Mutating a nanobody against an EF-hand domain-containing protein

The target is an EF-hand domain-containing protein from Didymodactylos carnosus.

Target sequence: MGVSGEVSQSEMLEINRSFREFDQDKNGYITRDEVKECLKKANVRALDAIVDHTLKEMDHSGDGRVSYAEYLKFMTAVYLGEHSDLKRQ

Starting nanobody, numbered sequentially like the target: EVQLAESGGGLVEPGGSLRLSCAASGRTSGILFLGWGRQAPGKQRELVATIFRRGVSFYVDSVKGRFTISRDNAKNTVYLQMNSLKPEDTAVYYCNAVSFSGASVFADSWGQGTQVTVSS

The two are predicted to dock like this:
Amino acid sequence: MGVSGEVSQSEMLEINRSFREFDQDKNGYITRDEVKECLKKANVRALDAIVDHTLKEMDHSGDGRVSYAEYLKFMTAVYLGEHSDLKRQ
Amino acid sequence: EVQLAESGGGLVEPGGSLRLSCAASGRTSGILFLGWGRQAPGKQRELVATIFRRGVSFYVDSVKGRFTISRDNAKNTVYLQMNSLKPEDTAVYYCNAVSFSGASVFADSWGQGTQVTVSS
């Protein structure tokens, strides 16, 4: 049961795909090292503190890693902002 | 998808100050953080200051205490106040946004750059 708000089916597929790209070890969580690697793939050489804060923004429970449920909630909010922001263009 | 436009660069004496501005436009809702990077001659571009949506900011050691990053979310504008400038701060300064991307997890965007020259 996925939902979480009003994201479209294609947005849900993107969320699921990006989670799998983060979770390279297939252990069900996004870790700090995986965040750092994904930033590096985007050519962002971020300070360690920036990597840590990026993880913290997704990690609502504060346990040092991001579960799928946390990721889904975070990314739903991101996509809903895009849906509600027609005037920000 | 994010477009960035910088202004405020120039020539200044050591010890002086400059304020850089950057307006972000386009698909701004997915921005994770905004920042400023710089590229000195012969060096790679490096992030020097970053700010997240709620105002948490980070700096490299060489500018800490001298530079302040801030943002105006209503205008999607980020600023860099540069005080106590030194010749080693001479570089092209670029506005930066890192955002979530539908095709890949993250994407970064950079502006065209504005020259800052500190010389006596």

All structures and outcomes here are computed predictions, not measurements.

Is S29V with Y59W a favourable change for binding? Prediction: no, unfavourable. Binder Ser29 hydrogen-bonds to target Arg88, whereas valine can only rest against it. Binder Tyr59 grazes target Leu47, and tryptophan finds no steady partner. The starting design remains the reference, the best design so far.

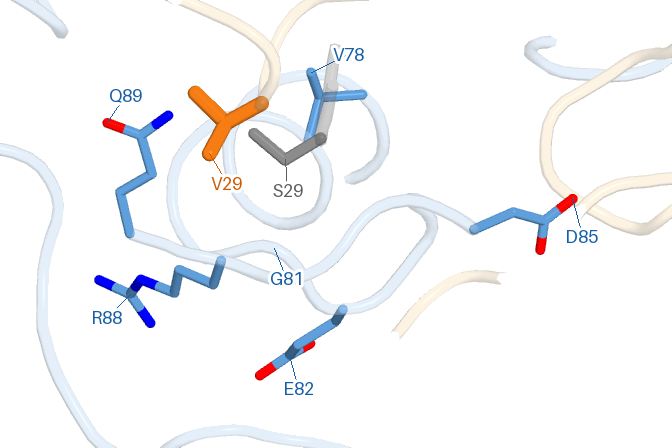
S29V near target Asp85 and Arg88, with the old side chain gray, the new one orange and target residues blue. Here and below, any dashes link polar atoms that lie close in one sampled model; only those that persist from model to model count as bonds in the text.

What happens to affinity with S104W and F106W? Prediction: it falls sharply. Binder Trp104 gains contact with target Arg17 and Glu21. Binder Trp106 keeps phenylalanine's target partners, Phe22, Cys38 and Leu39, and adds Thr54 and Met58. Contacts with target Glu57 and Leu47 disappear elsewhere, so the added bulk may disturb the fit.

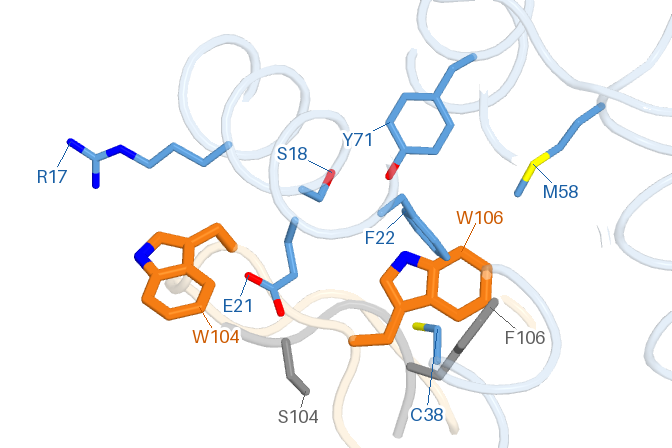
S104W and F106W among target Arg17, Glu21, Phe22 and Cys38.

Would a variant with F33N and T50L be preferred over the reference? Prediction: no, the reference binds far better. Binder Phe33 and Thr50 both lean on target Ile50, and the variant cannot be placed reliably. Making an aromatic contact polar is a plausible cause, although the leucine could also be responsible.

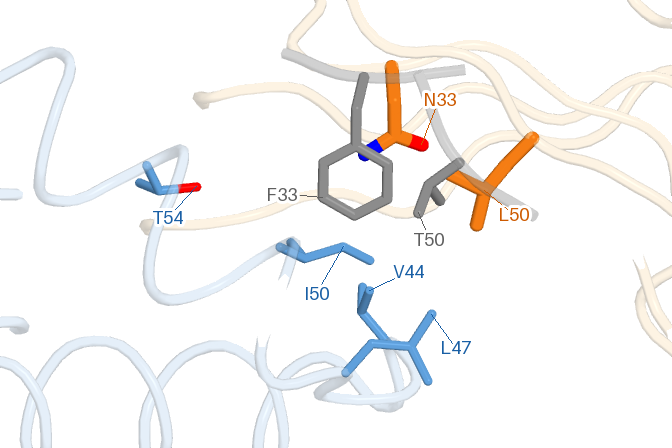
F33N and T50L near target Leu47, Ile50 and Thr54.

Does R53K with D108N favour binding? Prediction: yes, it is favourable. In CDR2, Lys53 reaches target His83, where arginine had no lasting contact. In CDR3, Asp108 only lay against target Val44, while asparagine also meets Ala42 and hydrogen-bonds to the backbone of Ala42 and Asn43. Its amide can donate hydrogen bonds, which probably suits this target loop. Both mutations enter the reference.

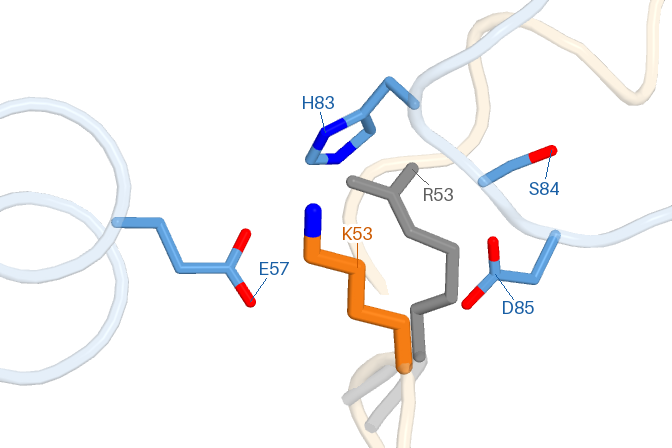
R53K near target Glu57 and His83.

How does affinity respond to V98A and F100V? Prediction: it falls. Both CDR3 side chains shrink. Position 98 lets go of target Val44, and position 100 keeps target Phe74 and Met75 but loses Val78. The smaller residues probably bury less nonpolar surface.

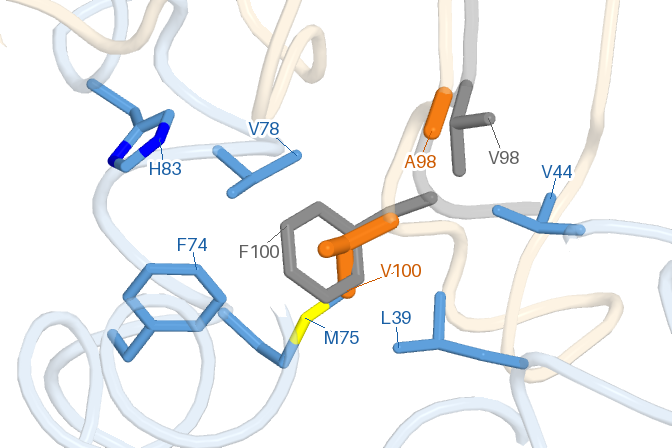
V98A and F100V near target Val44, Phe74, Met75 and Val78.

Would L32M with F58G beat the reference? Prediction: no, the reference binds far better. Binder position 32 touches target Thr54 either way. Glycine at binder position 58, however, removes the ring that covered Ala49, Ile50 and His53 on a target helix, and the nanobody shifts. The missing ring seems the likelier cause.

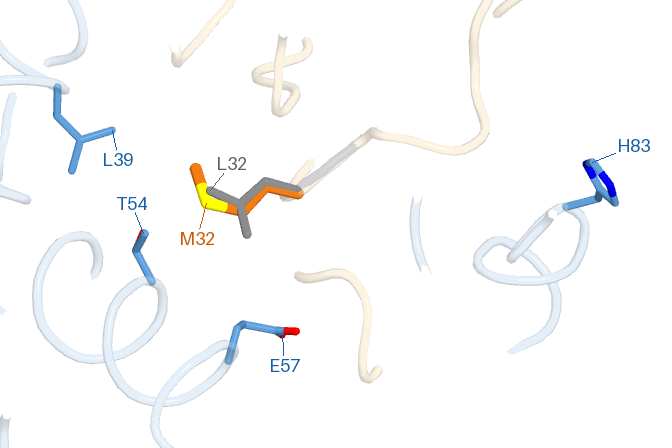
L32M near target Leu39 and Thr54.

Is F52Y with V56L good for binding? Prediction: no, strongly unfavourable. Binder Tyr52 gains hydrogen bonds to target Glu57 and His83 but gives up phenylalanine's contact with Ile50. Binder position 56 stays against target His53. The new bonds may not repay the lost nonpolar contact and the CDR1 contacts that also vanish.

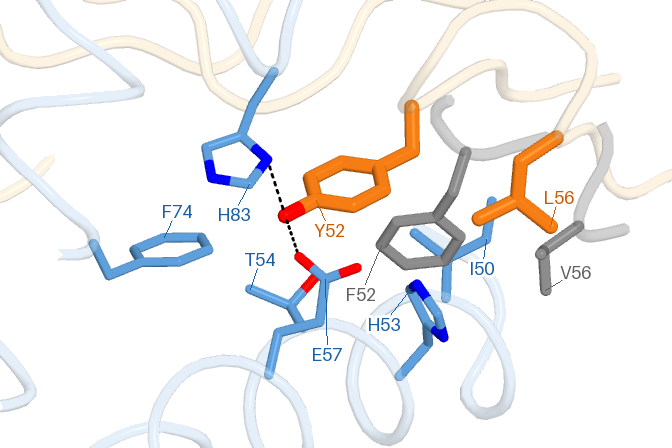
F52Y and V56L near target Ile50, His53, Glu57 and His83.

What do I31P and F100L do to affinity? Prediction: it drops. Proline loses binder Ile31's contact with target Leu86, and binder Thr28 releases target Ser84, Leu86 and Lys87. Binder Leu100 keeps target Phe74 and Met75 while trading Val78 for Phe22. Either a reshaped CDR1 or the lost ring could be responsible.

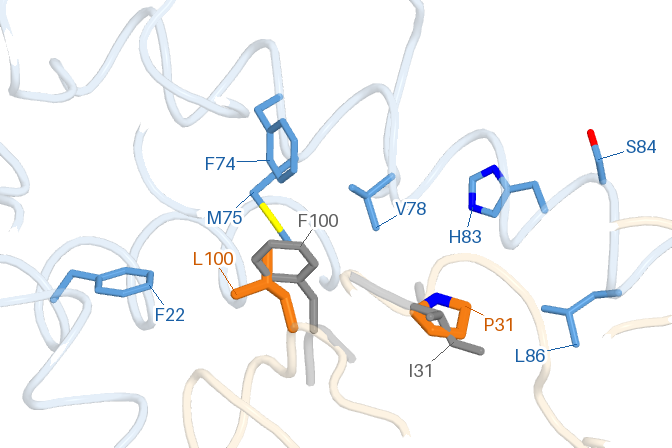
I31P and F100L near target Phe22, Phe74, Met75 and Leu86.

Is the variant with I31A and F106Y preferable to the reference? Prediction: no, the reference binds much better. Binder Ala31 also loses target Leu86, and binder Thr28 again lets go. Binder Tyr106 retains target Phe22, Cys38 and Leu39, but its hydroxyl may be costly to bury among such nonpolar neighbours.

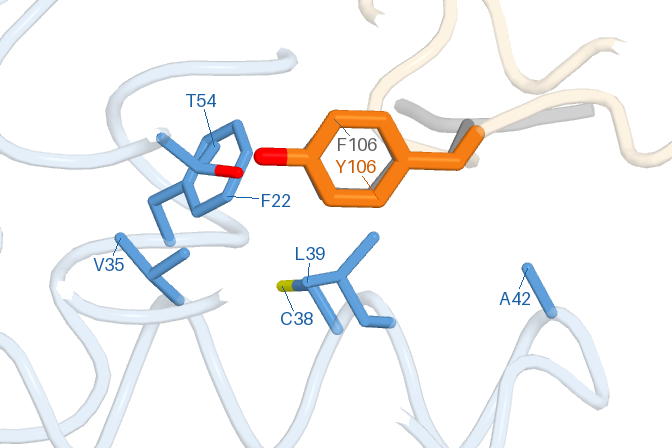
F106Y among target Phe22, Cys38 and Leu39.

Do G26S and N108G help binding? Prediction: no, they are strongly unfavourable. Binder position 26 loses only a faint touch on target Gln89. Glycine at binder position 108 forfeits the hydrogen bonds to target Ala42 and Asn43 and hardly reaches Val44, which suggests that the asparagine's amide matters.

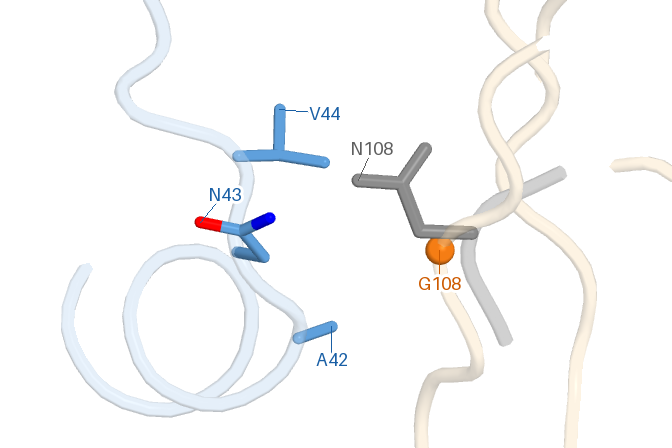
N108G beside target Ala42, Asn43 and Val44.

Where does affinity go with F52L and G102L? Prediction: it falls steeply. Binder Phe52 spanned target Ile50, His53 and Glu57, but leucine reaches only His53. Binder Leu102 presses against target Glu14, which glycine merely skimmed, and the nanobody moves. Lost coverage and crowding could both contribute, despite new salt bridges elsewhere.

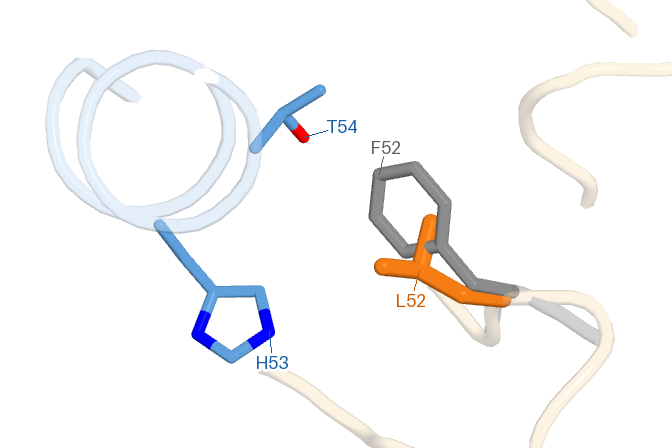
F52L near target His53 and Thr54, with the old binder laid onto the new pose.

Would V98N with N108S engage the target better than the reference? Prediction: no, the reference binds far better. Both binder positions are left just brushing target Val44, and serine does not reproduce the hydrogen bonds to target Ala42 and Asn43. Asparagine may be too polar for position 98, and serine too short for 108.

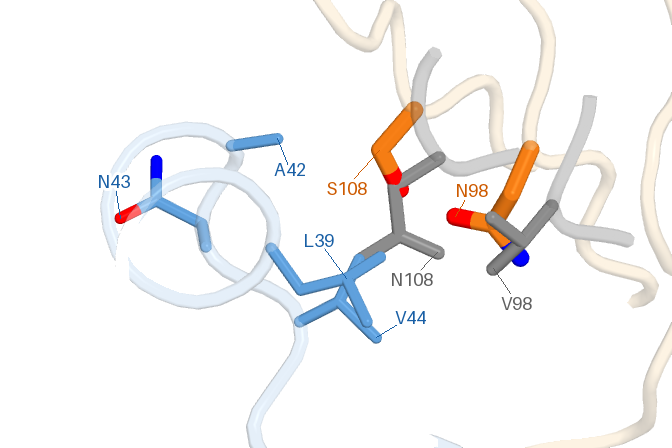
V98N and N108S beside target Ala42, Asn43 and Val44.

Is S99A with A103P favourable for binding? Prediction: neutral, neither helpful nor harmful. Before and after, binder position 99 has no stable target partner and position 103 only grazes target Arg17. Neither mutation is kept.

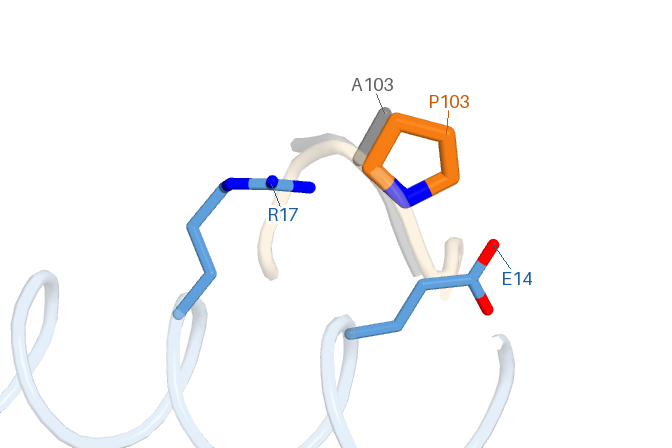
A103P near target Glu14 and Arg17.

What happens to affinity with G30L and S101P? Prediction: it rises. In CDR1, Gly30 hardly reached target Val78, while leucine lies across Val78, Tyr79 and Glu82. In CDR3, Pro101 meets target Glu14, where serine had no steady contact. Leucine plausibly covers exposed helix surface, and proline may stiffen its loop.

The nanobody also shifts. Its Thr28 contacts go, its Arg27 forms a salt bridge with target Glu82, and its Ser29 hydrogen-bonds to target Asp85. Neither mutation can be credited alone, and both join the reference.

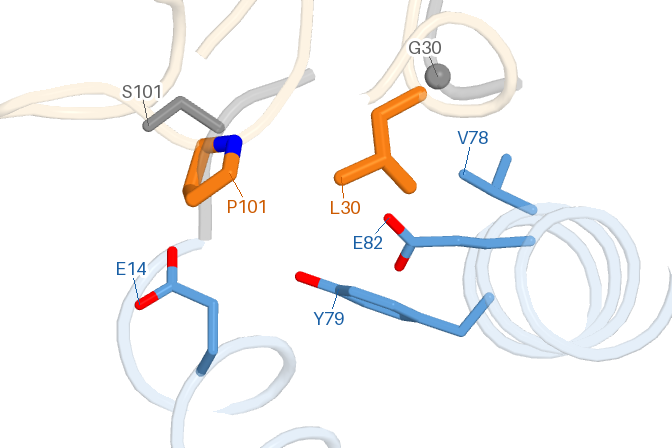
G30L and S101P near target Glu14, Val78, Tyr79 and Glu82.

Would F52Q with S104D be preferred over this reference? Prediction: no, the reference binds far better. Binder Phe52 covered target Ile50, His53, Thr54 and Glu57, while binder Ser104 hydrogen-bonded to target Arg17 and Glu21. No dependable arrangement emerges for the variant, so the lost ring and repulsion from Glu21 are only possible explanations.

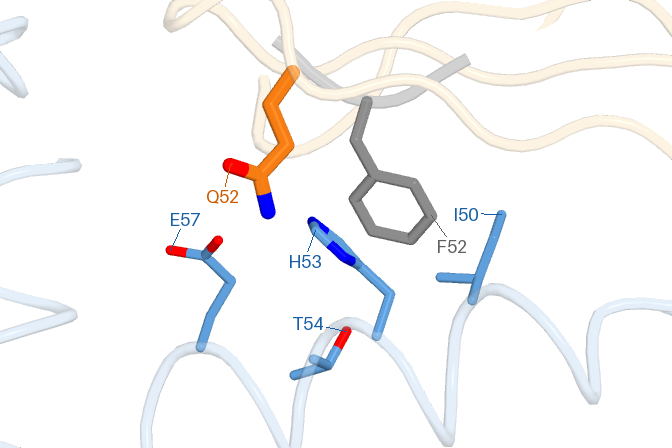
F52Q near target Ile50, His53, Thr54 and Glu57.

Does binding benefit from A103S and S104G? Prediction: no, the pair is unfavourable. Binder Ser103 takes over the backbone hydrogen bond to target Arg17, which alanine only brushed. Binder Gly104 loses that bond and the one to target Glu21, so the missing hydroxyl or added flexibility may be the cost.

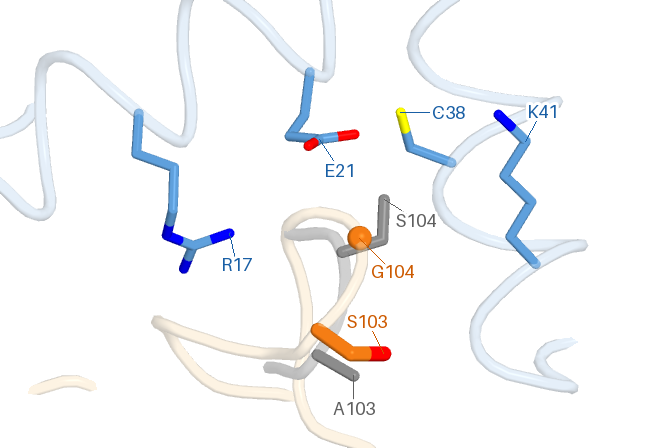
A103S and S104G near target Arg17 and Glu21.

How does affinity change with Y59E and P101D? Prediction: it falls. Binder position 59 loses its slight touch on target Leu47. Binder Asp101 gives up proline's contact with target Glu14, perhaps because like charges repel, and neighbouring Gly102 loses its backbone hydrogen bond to target Arg17.

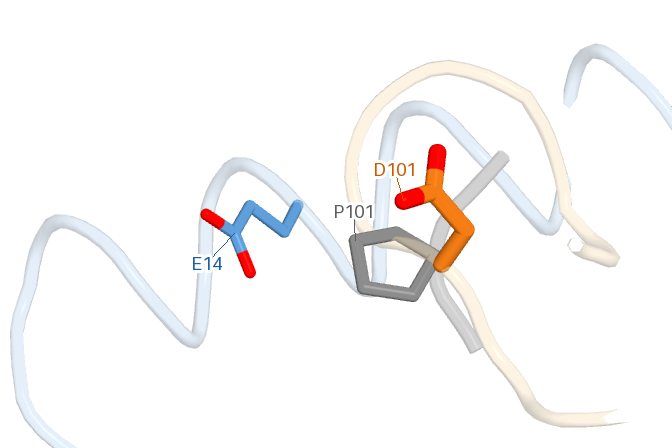
P101D near target Glu14.

Would F33I with S104E outdo the reference? Prediction: no, the reference binds much better. Binder Phe33 sat against target Leu39 and Ile50, whereas isoleucine only skims Ile50 and Thr54. Binder Glu104 loses serine's hydrogen bonds and brings a probably unwelcome negative charge near target Glu21. CDR1 also loses contacts with target Glu82 and Asp85.

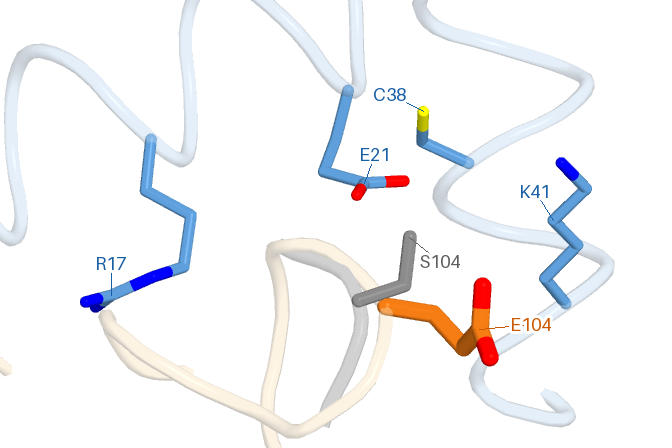
S104E near target Arg17, Glu21 and Lys41.

The best design overall carries G30L, R53K, S101P and D108N. It is predicted to bind far better than the start, with a confidently modelled interface.

Final sequence: EVQLAESGGGLVEPGGSLRLSCAASGRTSLILFLGWGRQAPGKQRELVATIFKRGVSFYVDSVKGRFTISRDNAKNTVYLQMNSLKPEDTAVYYCNAVSFPGASVFANSWGQGTQVTVSS

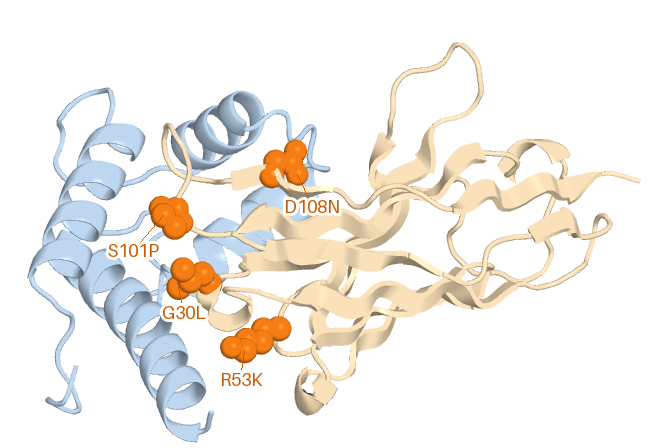
The final complex, with the target pale blue, the binder pale orange and the side chains that differ from the start as orange spheres.

What does this target want from a binder? The predictions favour phenylalanines over its helices. Binder Phe33, Phe52 and Phe58 gather around target Ile50, binder Phe100 meets target Phe74 and Met75, and binder Phe106 sits among target Phe22, Cys38 and Leu39. At the target's Ala42 to Val44 loop, they favour a nonpolar Val98 and a hydrogen-bonding Asn108 on the binder. They also favour binder Leu30 against target Val78 and Tyr79, binder Pro101 against target Glu14, and small polar serines at binder positions 29 and 104, bonding to target Asp85 and Glu21 respectively.

The predictions argue against shrinking, enlarging or adding polarity to those phenylalanines, shortening binder Asn108, and placing acidic side chains beside target Glu14 or Glu21. Extra contacts alone do not guarantee a better prediction. Because the mutations come in pairs, each preference at a single position remains an inference.